Interviewer: The site is a helical surface where hydrophobic side chains lie among charged and polar ones, so a binder has to cover the former while satisfying the latter. The target is the flagellar protein FliT from Clostridium, and the binder is a nanobody.

Target sequence: MNELLKEYKDTSLSMVEKVKREEDISSFLKKRDSIINEINSLDIDKQIICDEIKALNIIEIEDELEKLIKNNMLNVKKEIKKIKQSREAYKRYADFNGNALIFSTKR

Starting nanobody: QWQLVESGGGLVQAGGSLRLSCTASGFDLRPFIMGWYRQTAGNEREWVAFITELGNTDYADSVKGRFTISRDNAKNTVYLQMNSLKPEDTAVYYCAASLLPGFQPSWGQGTPVTVSS

Designer: All the structures and binding outcomes here are computed, and none is measured. Numbering runs sequentially along each chain, with no antibody scheme. The starting design is our first running best.

Interviewer: Is P105->D, in the binder's CDR3 loop, worth making?

Designer: Probably not; binding is predicted to fall. The proline's backbone hydrogen-bonds to target K46. With aspartate the binder cannot be placed reliably, so there are no new contacts to compare. Proline's rigidity may help hold the loop in shape, and we keep it.

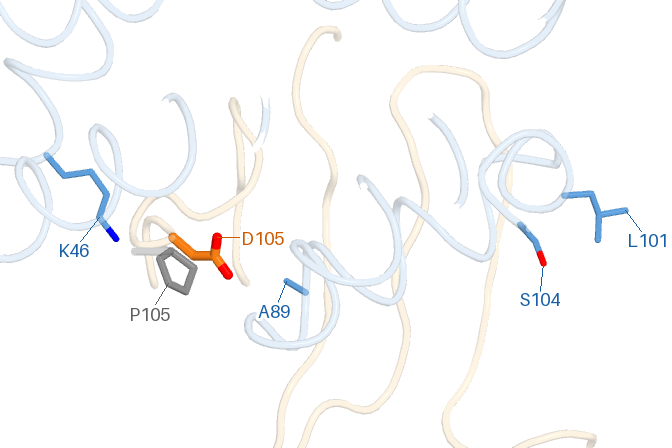
P105->D with target K46, A89, L101 and S104, showing the old side chain in gray, the new one in orange and target residues in blue. These views use one predicted model apiece and draw its polar contacts as dashes; a bond that most other predictions lack is treated as absent in the text.

Interviewer: Does L54->V, in CDR2, retain, exceed or fall short of the running best's binding?

Designer: It is predicted to fall short. Leucine rests against target D63 and K67, while the valine mutant has no dependable placement. Valine is shorter and branches next to the backbone, which may fit this spot poorly. Leucine stays.

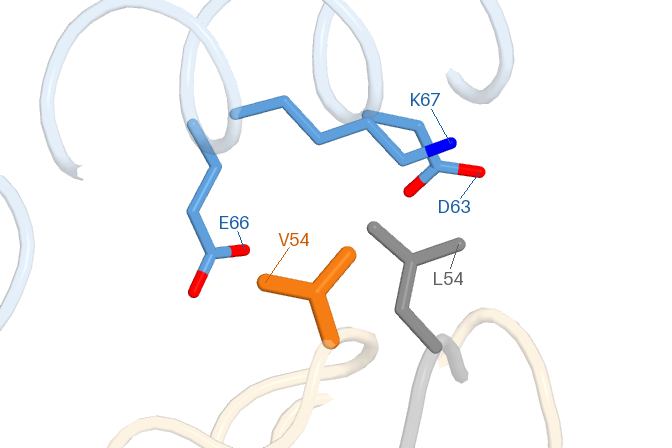
L54->V with target D63, E66 and K67.

Interviewer: What happens to binding with F103->L in CDR3?

Designer: It improves greatly in the prediction. Phenylalanine touches a hydrophobic patch of target I36, I39, I49 and I53. Leucine keeps only the I36 contact, and the binder shifts. Lost contacts alone do not explain a gain, but a smaller hydrophobic side chain may let the whole loop seat better. This mutant becomes the running best.

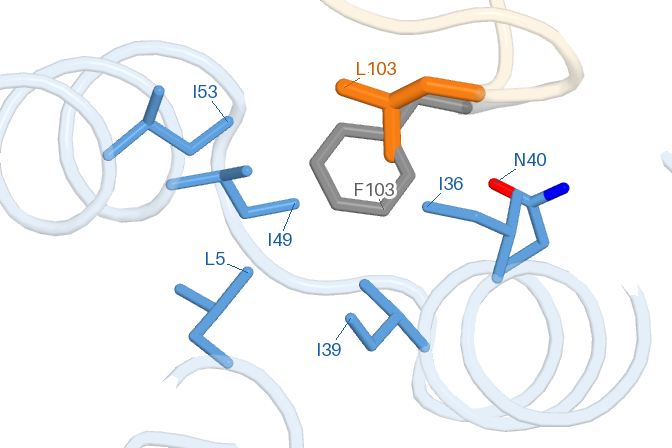
F103->L with target I36, I39, N40, I49 and I53.

Interviewer: Would N56->I in CDR2 be worthwhile?

Designer: Probably not, as weaker binding is expected. Asparagine lies against target E66 and K70 and hydrogen-bonds to both. Isoleucine touches only E66, and the binder moves. An amide can donate to glutamate and accept from lysine, and losing that ability probably accounts for the drop. We keep asparagine.

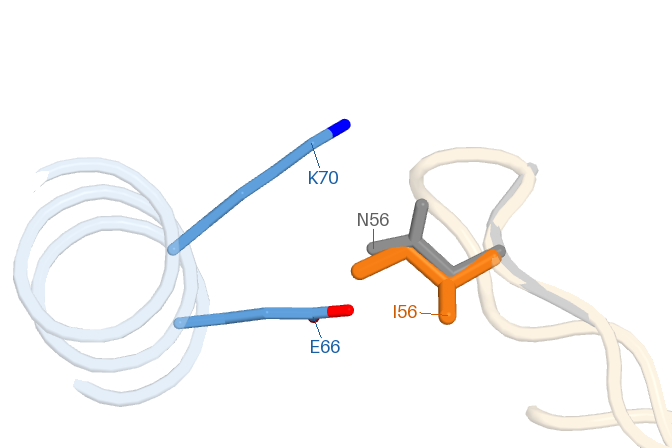
N56->I with target E66 and K70, the old binder laid onto the new pose.

Interviewer: How does F50->N in CDR2 compare with the running best?

Designer: It retains the predicted binding. In the running best, phenylalanine leans on target Y90; asparagine meets target G98 in an altered pose. The binder's framework Y37 also gains packing against target L101 and hydrogen bonds to the backbone of target L101 and I102. The rearrangement brings no net benefit and is not carried forward.

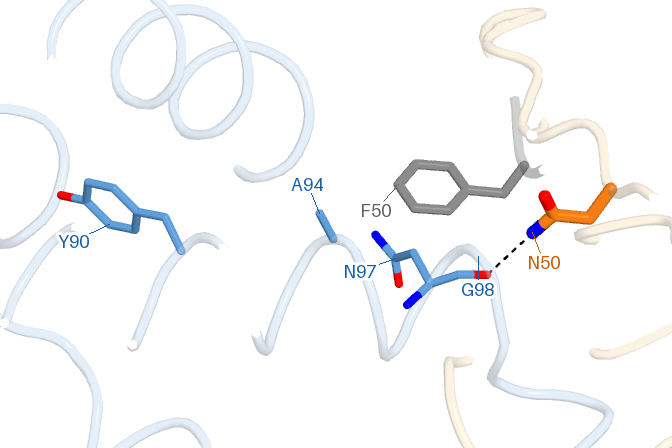
F50->N with target Y90, A94, N97 and G98.

Interviewer: What if we go with S98->L in CDR3?

Designer: Predicted binding gets much weaker. Neither residue makes lasting contact with the target, so the effect looks indirect. The binder repositions, its Q104 loses a backbone hydrogen bond to target K46, and its S106 gains a bond to that lysine. That exchange hardly explains so large a loss; perhaps leucine's bulk distorts the loop. Serine stays.

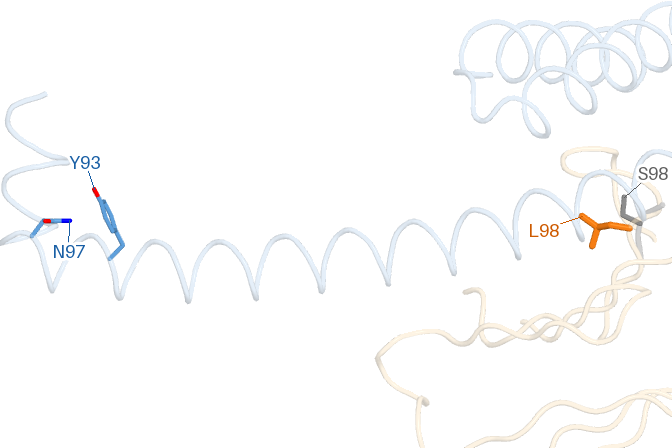
S98->L with target Y93 and N97.

Interviewer: Is L54->H in CDR2 worth it?

Designer: Probably not; a large fall in binding is predicted. Leucine now lies across target D63, E66 and K67. Histidine touches only D63, though it hydrogen-bonds there. The pose changes, and binder N56 stops packing against target K70. The rigid ring seems to fit poorly, costing more than its hydrogen bond returns. We keep leucine.

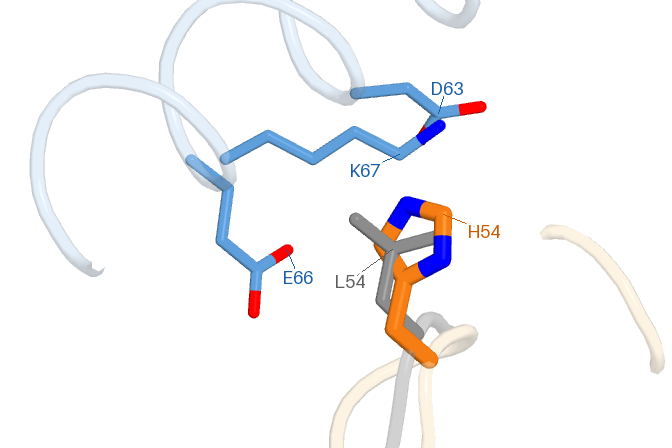
L54->H with target D63, E66 and K67.

Interviewer: Does G102->F in CDR3 match, beat or trail the running best?

Designer: It trails in predicted binding. Glycine's backbone hydrogen bond to target N40 survives, and the ring adds contacts with target D33, N99, A100 and I102 as the binder shifts. Those additions do not explain the loss, though accommodating a large ring may strain the loop. Glycine stays.

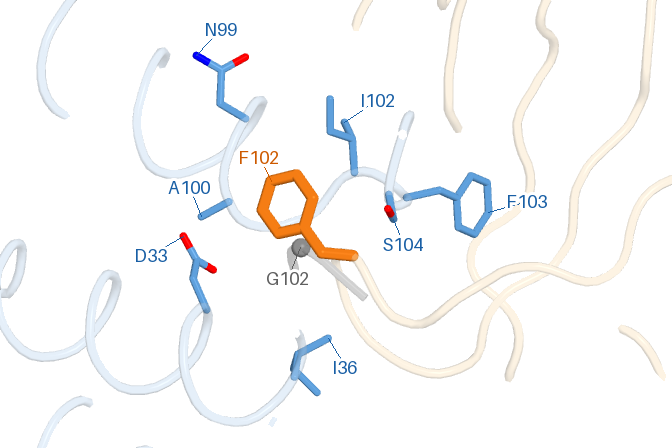
G102->F with target D33, I36, N99, A100 and I102.

Interviewer: What does P31->I in CDR1 do to binding?

Designer: It improves the modelled binding. Proline only grazes target I59, whereas isoleucine packs against target I59 and K54. A hydrophobic side chain suits both another isoleucine and lysine's carbon stem, which plausibly outweighs the loss of binder Q104's backbone hydrogen bond to target K46. The replacement joins F103->L in the running best.

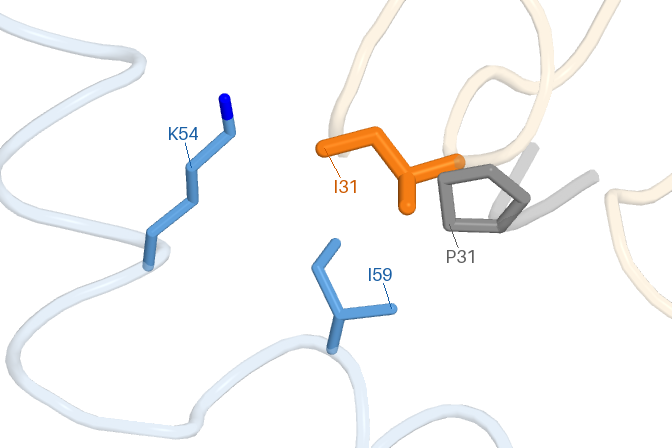
P31->I with target K54 and I59.

Interviewer: Is there a case for P101->F in CDR3?

Designer: Not for binding; no change is expected. Proline brushes target Y8, R32, I36 and E62. Phenylalanine instead settles against the target's I102 and F103, while binder P105 loses its backbone hydrogen bond to target K46. The gain and loss may cancel, and proline stays.

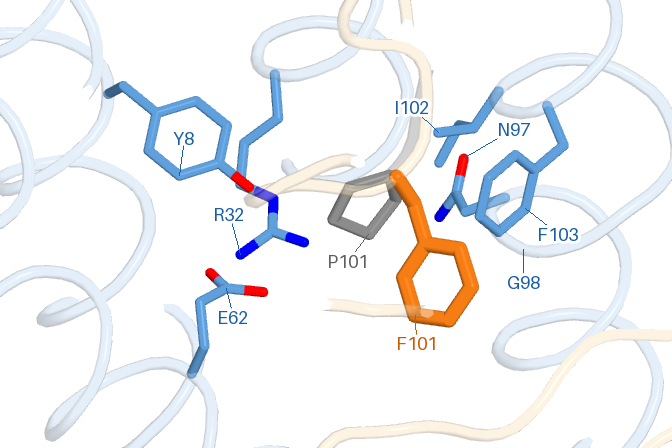
P101->F with target Y8, R32, E62, I102 and F103.

Interviewer: Where does E53->R in CDR2 stand against the running best?

Designer: It exceeds it in predicted binding. Glutamate touches target D63, placing a negative charge near both that residue and target E66. Arginine forms a salt bridge with D63 and packs against it and target I59. Binder Q104 also regains its backbone bond to target K46. Turning repulsion into attraction is the likely reason, and this mutant is the new running best.

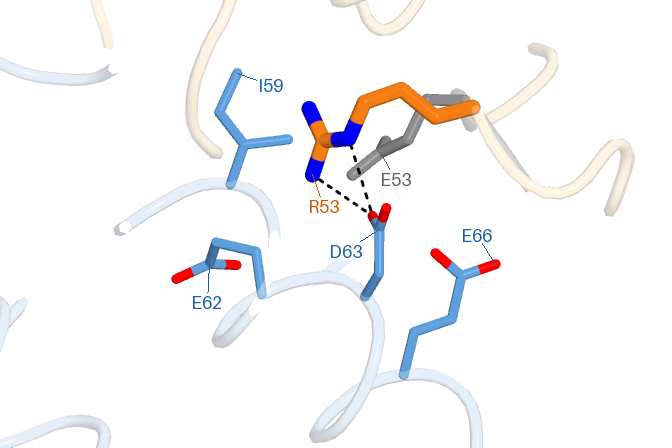
E53->R with target I59, E62, D63 and E66.

Interviewer: What happens with I33->S in CDR1?

Designer: Very little; computed binding is roughly unchanged. Neither side chain has a persistent target contact, which may be why a small polar one is tolerated. Binder I31 loses its contact with target I59, without an evident cost. We keep isoleucine.

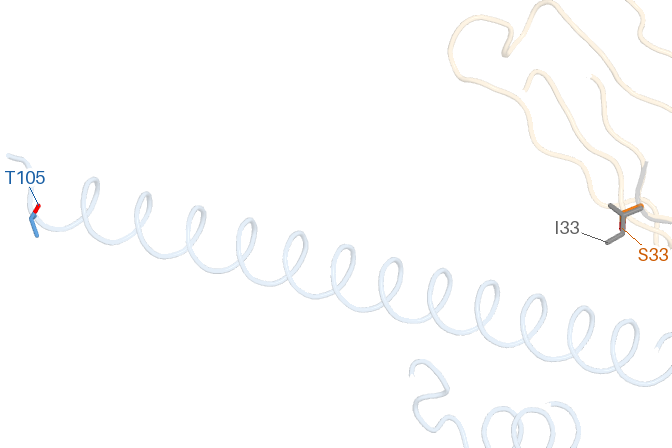
I33->S with target T105.

Interviewer: Is D58->N in CDR2 worth making?

Designer: Not for binding, which is predicted to stay level. Neither aspartate nor asparagine steadily engages the target, so removing this negative charge probably has little to act on. The running best stands.

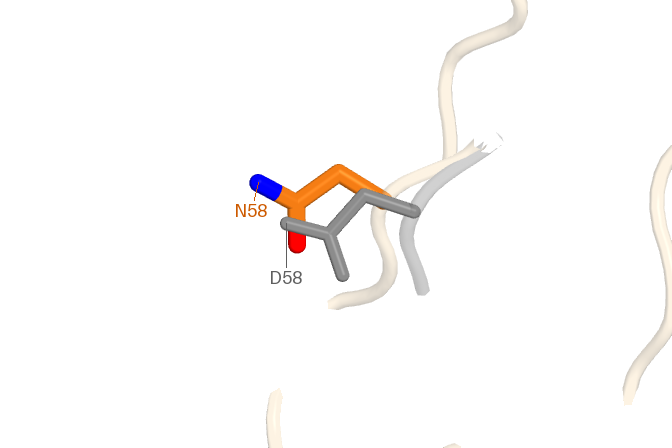
D58->N, with no target residue close enough to be drawn.

Interviewer: Does L103->M in CDR3 retain, exceed or fall short of the running best?

Designer: It retains the predicted binding. Leucine touches target I36, and methionine also reaches target I49 and I53. Meanwhile binder I31 loses target I59, and binder Q104 loses its backbone bond to target K46. A flexible chain may fit this patch more easily than the original ring, but its extra reach gives no advantage. Leucine stays.

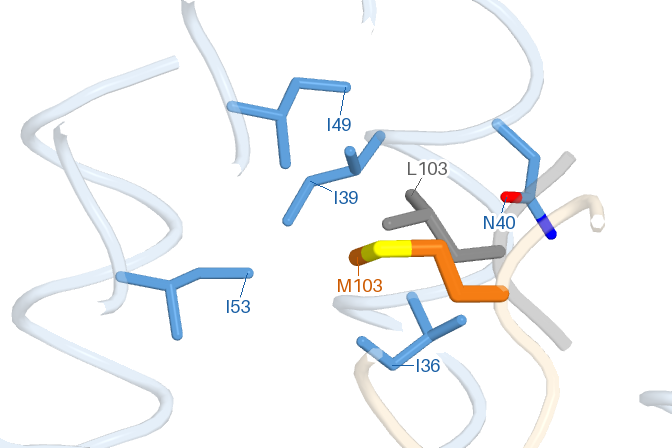
L103->M with target I36, I39, N40, I49 and I53.

Interviewer: How does binding respond to L100->W in CDR3?

Designer: It gets far weaker in the prediction. Leucine nestles among target Y8, I36, I53, I58 and E62. Tryptophan keeps the hydrophobic partners and adds target L5, but loses E62. Binder L99 picks up target I49, while binder I31 leaves target K54. The large ring probably overfills a pocket that suits leucine, which we keep.

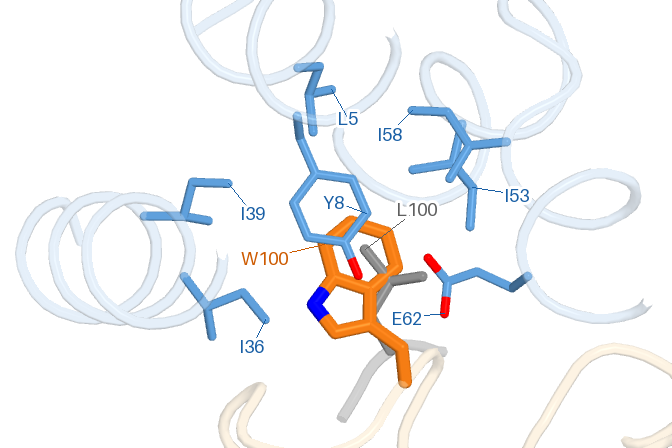
L100->W with target L5, Y8, I36, I53, I58 and E62.

Interviewer: Would F50->Y in CDR2 pay off?

Designer: Not in binding, where no change is expected. In the current running best, phenylalanine has no stable contact with the target, and tyrosine makes none either. The added hydroxyl apparently finds no partner there, so phenylalanine stays.

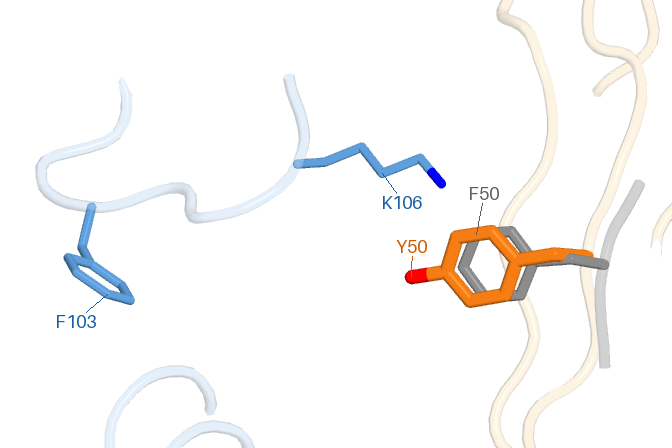
F50->Y with target F103 and K106.

Interviewer: How does G102->N in CDR3 compare with the running best?

Designer: It matches it in modelled binding. The backbone hydrogen bond to target N40 persists, and asparagine adds a bond to target D33 as the pose adjusts. A new polar bond often just replaces one to water. Glycine appears not to be essential, but it stays.

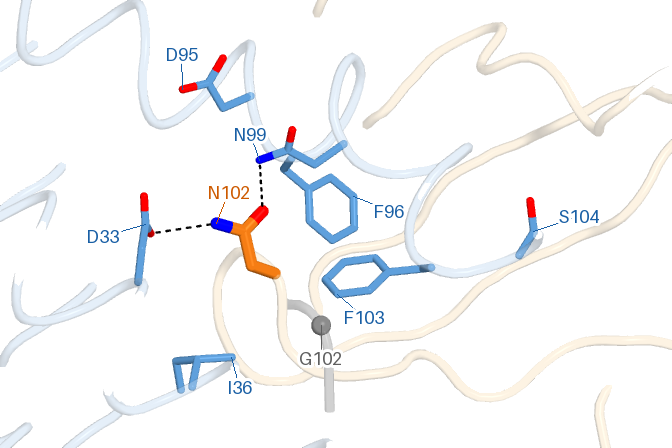
G102->N with target D33, I36, D95, F96 and N99.

Interviewer: What happens if we choose Q104->R in CDR3?

Designer: Nothing much; predicted binding is about the same. Glutamine uses its backbone to hydrogen-bond to target N40 and K46. Arginine keeps the N40 bond, loses the K46 bond and adds one to N40's backbone. That looks like an even trade, and we keep glutamine.

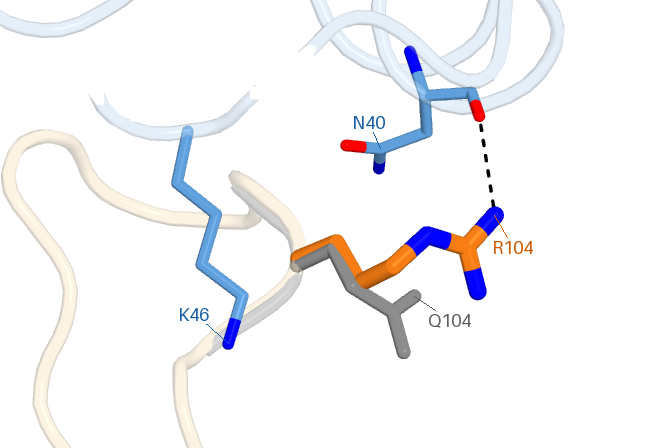
Q104->R with target N40 and K46.

Interviewer: Is L54->N in CDR2 worthwhile?

Designer: Not for binding; the prediction hardly moves. Like leucine, asparagine lies across target D63, E66 and K67, and it adds hydrogen bonds to E66 and the backbone of D63. Binder P101 also gains packing against target E62. Asparagine resembles leucine in outline, suggesting that shape matters more here than hydrophobicity. Leucine stays.

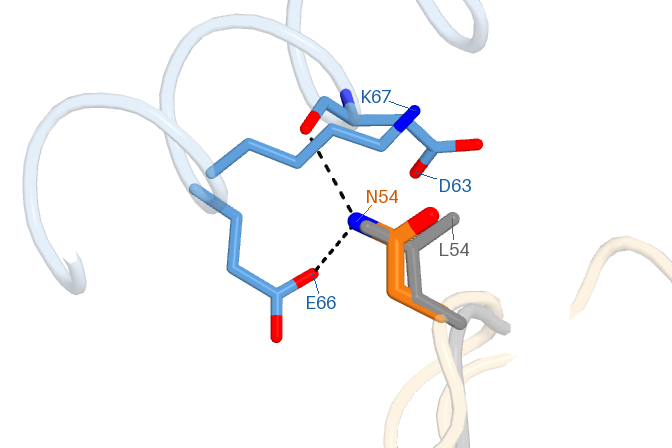
L54->N with target D63, E66 and K67.

Interviewer: Which design comes out best overall?

Designer: The one carrying P31->I/E53->R/F103->L. It is predicted to bind far better than the start, and its interface is modelled with confidence.

Final nanobody: QWQLVESGGGLVQAGGSLRLSCTASGFDLRIFIMGWYRQTAGNEREWVAFITRLGNTDYADSVKGRFTISRDNAKNTVYLQMNSLKPEDTAVYYCAASLLPGLQPSWGQGTPVTVSS

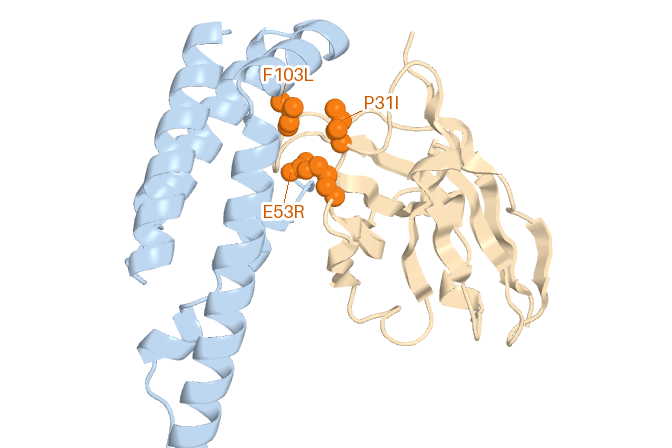
The final complex, with the target pale blue, the binder pale orange and the side chains of P31->I/E53->R/F103->L as orange spheres.

Interviewer: What does this target want from a binder?

Designer: The predictions favor medium-sized hydrophobic side chains in CDR3: L99 against target C50 and I53, L100 in the pocket around target Y8 and I58, and leucine or methionine at 103 against target I36. The backbone of binder G102, Q104 and P105 supplies hydrogen bonds to target N40 and K46, while framework W2 rests on target K46, Q47 and C50.

In the other loops, they favor isoleucine at 31 against target K54 and I59, and a positive side chain at 53 facing target D63. Binder position 54 suits a leucine or asparagine shape, and 56 an amide that can bond to target E66 and K70.

They argue against aromatic bulk at binder positions 100, 102 and 103, an acid at 53 or 105, valine or histidine at 54, isoleucine at 56 and leucine at 98. Binder positions 33, 50 and 58 tolerate the replacements tried. Overall, the predictions reward matching shape and charge more consistently than added contacts.